# Mutational analysis of a minibinder against a MORN repeat protein

The target was a MORN repeat protein from Candidatus Cloacimonadota.

Target sequence: MLFIFIFSLAFGTAFAQNKSEEYLEVKTWKEPKNAVPFKELVLQDSIYLYKDKPFTGIAIERYPNGFLQRAATFVKGKQNGPMLMWYPDGSPQMSANFVNGYLQGRFLGWYNNGSVIYDLMINRGTYAGDNLFDEDASRASSEIEDREGEGPDNDQSQE

Starting binder, the first template: DEEKREQLKEILEKIRELIEELAPDDEELQELYEELKELLEKDKDDVEDKDLKKLAKKIVKHIFKEYPDGNGNIIARLVAYIVIGYAVFME

All structures and outcomes were computed, by comparing predicted interfaces, and none was measured.

## 1. Positions 64, 68 and 77

Mutating binder Phe64 to His, Pro68 to Val and Arg77 to Ile made the modelled interface deteriorate sharply, and the candidate was dropped. Phe64 had rested against target Leu103, Phe107, Ile122 and Tyr127, Pro68 against Arg124 and Gly125, and Arg77 against the like-charged Arg70. Polar histidine may have suited that hydrophobic patch poorly, but the candidate could not be placed reliably and no mutation was isolated.

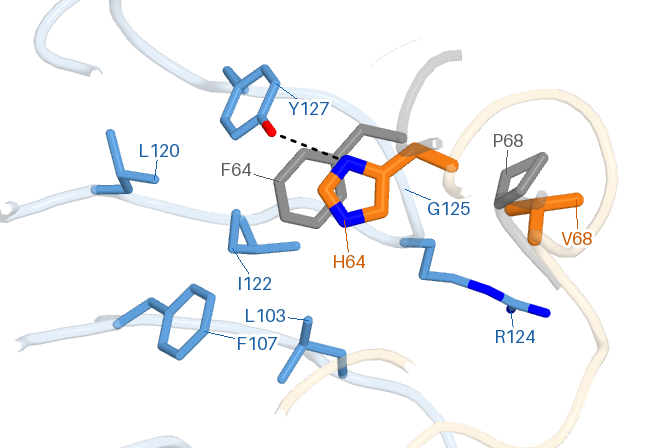
Binder Phe64 to His and Pro68 to Val near target Leu103, Phe107 and Arg124, with old side chains gray, new ones orange and target residues blue. The close-ups each come from a single predicted structure, whose polar contacts are dashed; a bond that most other predictions lack is treated as absent in the text.

## 2. Position 65

Changing binder Lys65 to Asp left the prediction essentially level, so the template stayed. The lysine, on helix 3, had only grazed target Gly125, and aspartate made no lasting contact.

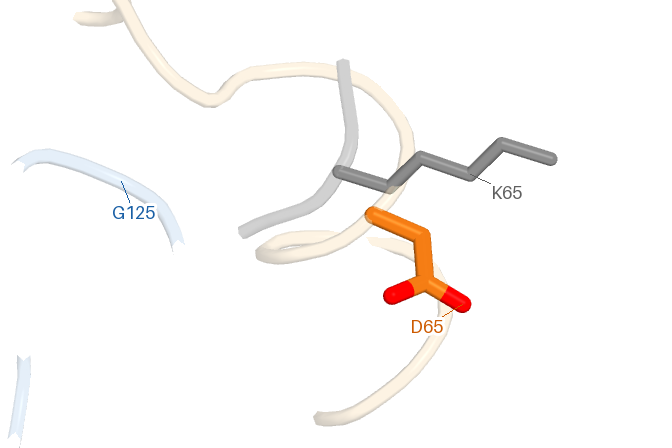
Binder Lys65 to Asp beside target Gly125.

## 3. Position 73

Binder Asn73 to Ser made no appreciable difference and was not kept. On helix 4, serine preserved the hydrogen bond to target Arg70 but lost Gln79, suggesting that this second polar contact was dispensable.

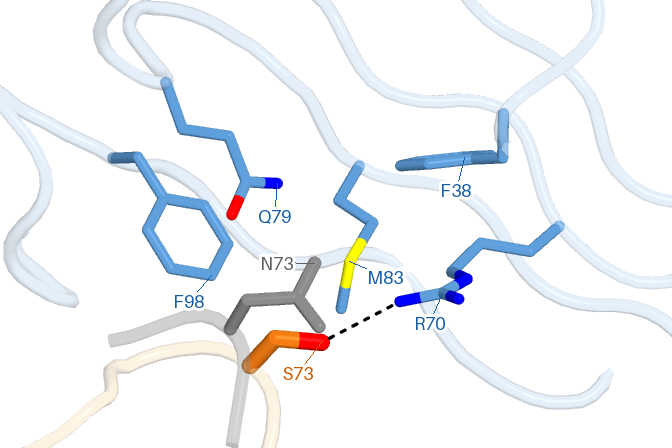
Binder Asn73 to Ser near target Arg70 and Gln79.

## 4. Position 65

With binder Lys65 mutated to Ser, the candidate drew level and the template stood. Serine, like aspartate, made no persistent target contact. Hydrogen bonds appeared elsewhere, from binder Lys57 to the backbone of target Leu132 and from binder Tyr81 to target Gln69, without evident benefit.

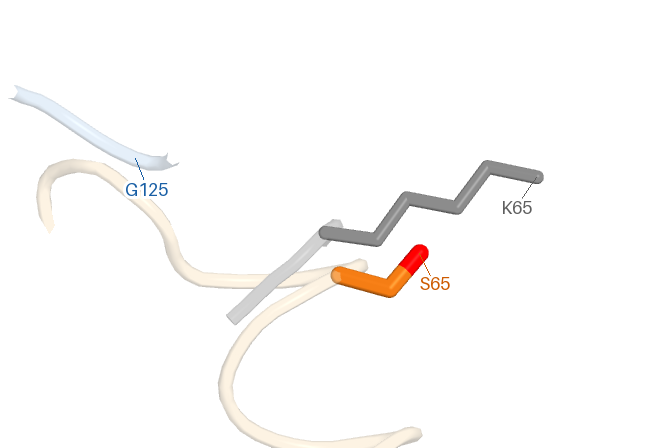
Binder Lys65 to Ser next to target Gly125.

## 5. Positions 56 and 73

Binder Ala56 to Ile with Asn73 to Met came out ahead in the prediction and became the template. Position 56 still touched target Phe133. Met73 exchanged the asparagine's hydrogen bonds for packing against target Phe38, Phe74, Gln79 and Met83. A flexible nonpolar chain plausibly suited this largely hydrophobic pocket, although the two mutations were not separated.

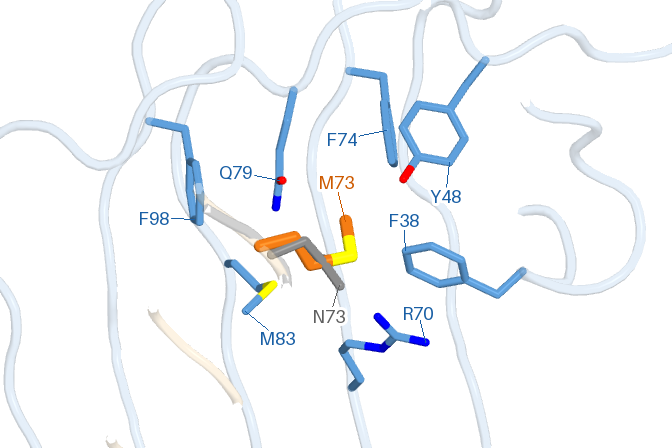
Binder Asn73 to Met among target Phe38, Phe74, Gln79 and Met83.

## 6. Position 83

The modelled interface improved when binder Val83 was mutated to Met, and this was carried forward. Valine, on helix 4, had contacted target Ile117 and Tyr118; methionine also reached Leu132 and Phe133, probably covering more nonpolar surface. Binder Tyr81 also settled against target Met85.

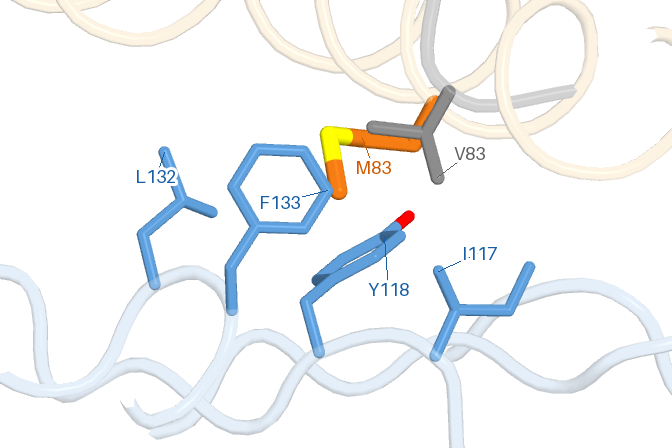
Binder Val83 to Met with target Ile117, Tyr118, Leu132 and Phe133.

## 7. Position 84

Binder Ile84 to Ala improved the modelled interface and entered the template. Isoleucine had pressed against target Gln93, whereas alanine only brushed it and Tyr87. Binder Ala80 gained contact with target Met85, so removing bulk may have let helix 4 seat better, despite the loss of binder Lys57's salt bridge to target Glu135.

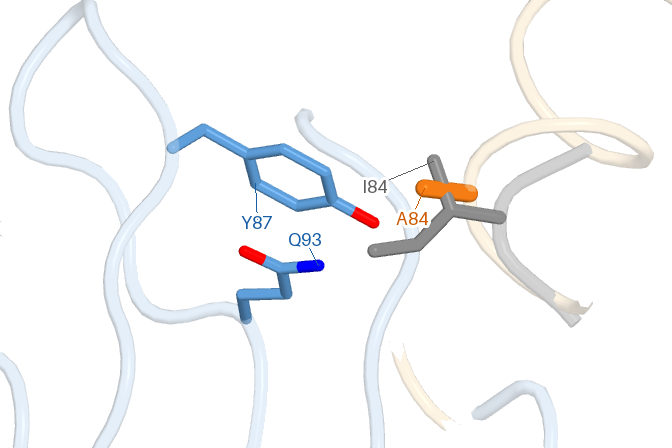
Binder Ile84 to Ala facing target Tyr87 and Gln93.

## 8. Positions 7, 72 and 83

Mutating binder Gln7 to Ala, Gly72 to Asn and Met83 to Tyr put the candidate ahead, making it the template. Position 7, on helix 1, remained out of contact. Where glycine had scarcely met the target, Asn72 lay against Phe98 and Tyr102 and hydrogen-bonded to the Leu103 backbone. Tyr83 kept target Ile117 and Tyr118 but lost Leu132 and Phe133. Binder Ile75 gained target Leu103, and binder Met73 gained target Tyr48. The asparagine was a plausible contributor, but was never introduced alone.

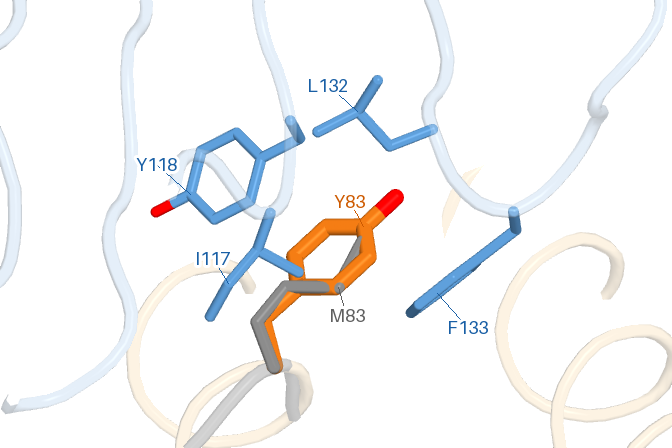
Binder Met83 to Tyr near target Ile117, Tyr118, Leu132 and Phe133.

## 9. Positions 61, 80 and 84

Binder Lys61 to Tyr, Ala80 to His and Ala84 to Asn fell far behind in the prediction and were discarded. Position 61 still only skimmed target Tyr127. His80 kept target Met94 and hydrogen-bonded to Tyr118 but lost Met85, while Asn84 met Ile117. The binder shifted, its Ile75 losing target Leu103 and its Tyr81 losing Gln69 and Met85. Larger side chains at 80 and 84 may have displaced helix 4.

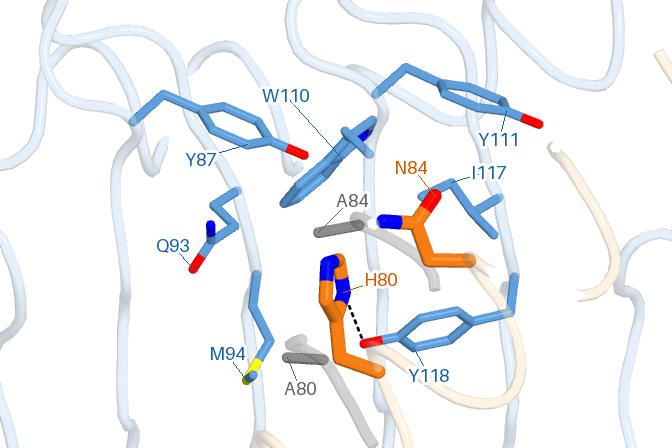
Binder Ala80 to His and Ala84 to Asn near target Gln93, Met94, Ile117 and Tyr118.

## 10. Positions 72 and 84

A large deterioration followed binder Asn72 to Tyr with Ala84 to Thr, and neither was retained. Tyr72 touched target Phe98, Tyr102, Leu103 and Gly125 but lacked the backbone hydrogen bond. Thr84 packed against target Tyr87 and hydrogen-bonded to Gln93. The binder moved and its Ile75 left target Leu103, so the added contacts may have come at the expense of overall fit.

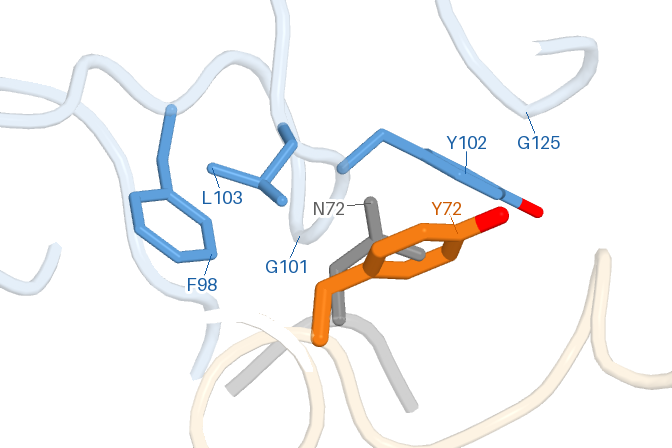
Binder Asn72 to Tyr among target Phe98, Tyr102, Leu103 and Gly125.

## 11. Positions 50 and 56

Binder Lys50 to Glu with Ile56 to Val left the modelled interface about unchanged, and the template was retained. Neither helix 3 position held a steady target contact before or after, Ile56 having by then lost its hold on target Phe133.

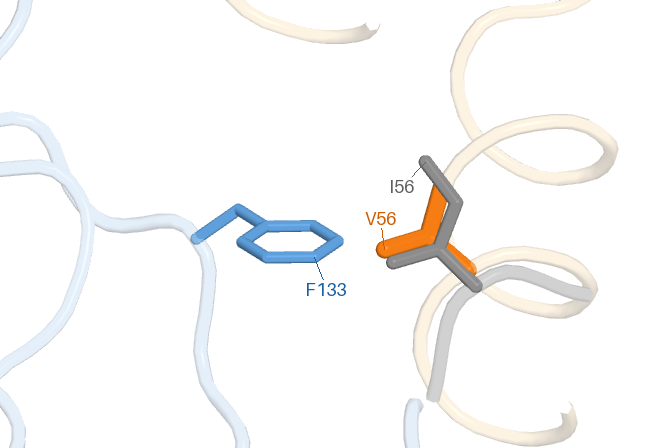
Binder Ile56 to Val near target Phe133.

## 12. Positions 50 and 54

The candidate carrying binder Lys50 to Ser and Lys54 to Gly finished roughly even with the template, which stayed. Neither old nor new residues engaged the target consistently, so these helix 3 charges appeared unimportant to the interface.

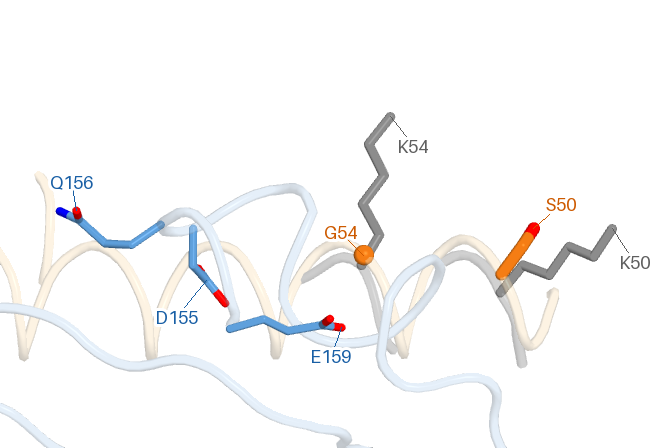
Binder Lys50 to Ser and Lys54 to Gly, with target Asp155, Gln156 and Glu159.

## 13. Positions 61, 68 and 80

Binder Lys61 to Arg, Pro68 to Gly and Ala80 to Glu came out far behind and were set aside. No dependable binding arrangement emerged. Lys61 and Pro68 had touched the target only lightly, whereas Ala80 had sat against target Met85 and Met94. Burying a charge there could have been costly, though glycine might also have loosened the binder's loop.

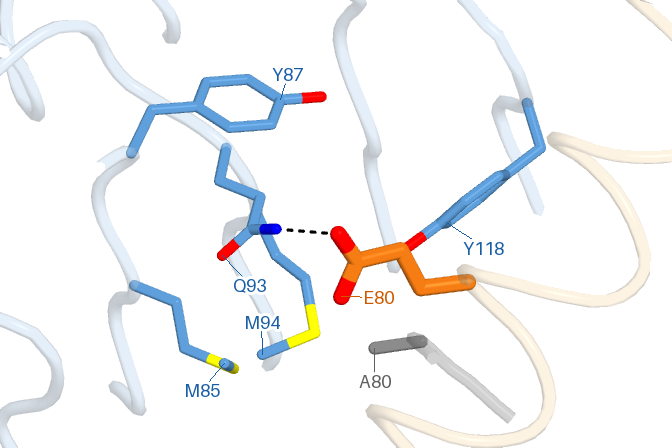
Binder Ala80 to Glu beside target Met85 and Met94.

## 14. Position 72

On its own, binder Asn72 to Phe caused the modelled interface to deteriorate markedly, and it was not adopted. Like tyrosine, phenylalanine contacted target Phe98, Tyr102, Leu103 and Gly125 without the backbone hydrogen bond, and binder Ile75 again lost target Leu103. Aromatic packing apparently could not replace the compact amide.

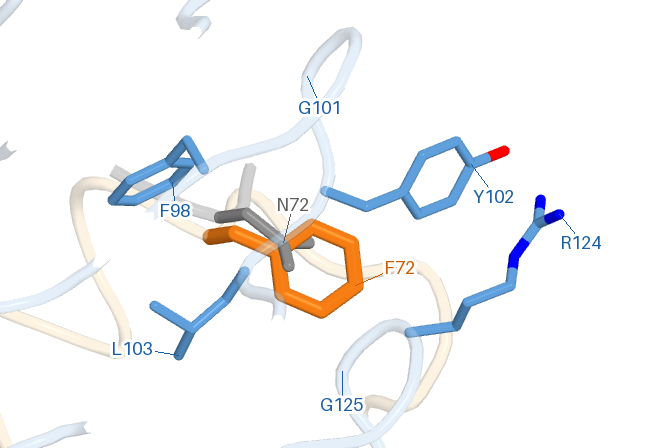
Binder Asn72 to Phe among target Phe98, Tyr102, Leu103 and Gly125.

## 15. Positions 81, 83 and 91

Mutating binder Tyr81 to Ser, Tyr83 to Ile and Glu91 to Tyr left the candidate far behind, and the template stood. Ser81 lost the hydrogen bond to target Gln69 and the packing against Met85. Ile83 added target Leu132 and Phe133 to Ile117 and Tyr118, and the previously unengaged terminal position 91 reached Tyr111. Losing Tyr81 may have outweighed these gains, but that mutation was not tested alone.

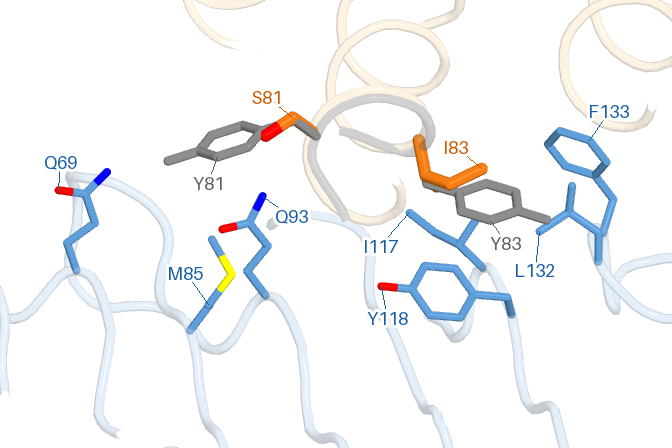
Binder Tyr83 to Ile and Tyr81 to Ser near target Gln69, Met85, Ile117 and Tyr118.

## What the predictions favored

Candidate 8 was the best overall, with a confidently modelled interface far ahead of the start. It carried Ala7, Ile56, Asn72, Met73, Tyr83 and Ala84.

Final binder: DEEKREALKEILEKIRELIEELAPDDEELQELYEELKELLEKDKDDVEDKDLKKLIKKIVKHIFKEYPDGNNMIIARLVAYIYAGYAVFME

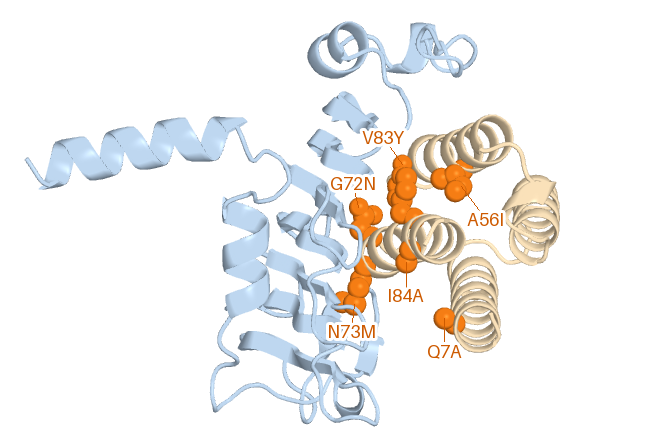
The final complex, with the target pale blue, the binder pale orange and side chains differing from the start as orange spheres.

The predictions favored an interface carried by binder helix 4, supported by Phe64 on the hydrophobic patch around target Leu103 and Phe107. On the binder, they favored asparagine at 72 bonding to the target's Leu103 backbone, methionine at 73 against target Phe38 and Phe74, and a large side chain, tyrosine or methionine, at 83 over target Ile117 and Tyr118. Alanine suited 80 and 84, and Tyr81 supplied both packing and a hydrogen bond. Binder positions 50, 54 and 65 tolerated the substitutions tried.

The clearest thing to avoid was an aromatic ring at binder position 72. On the weaker evidence of combined mutations, the predictions also disfavored enlarging 80 or 84 and replacing Phe64, Pro68 or Tyr81.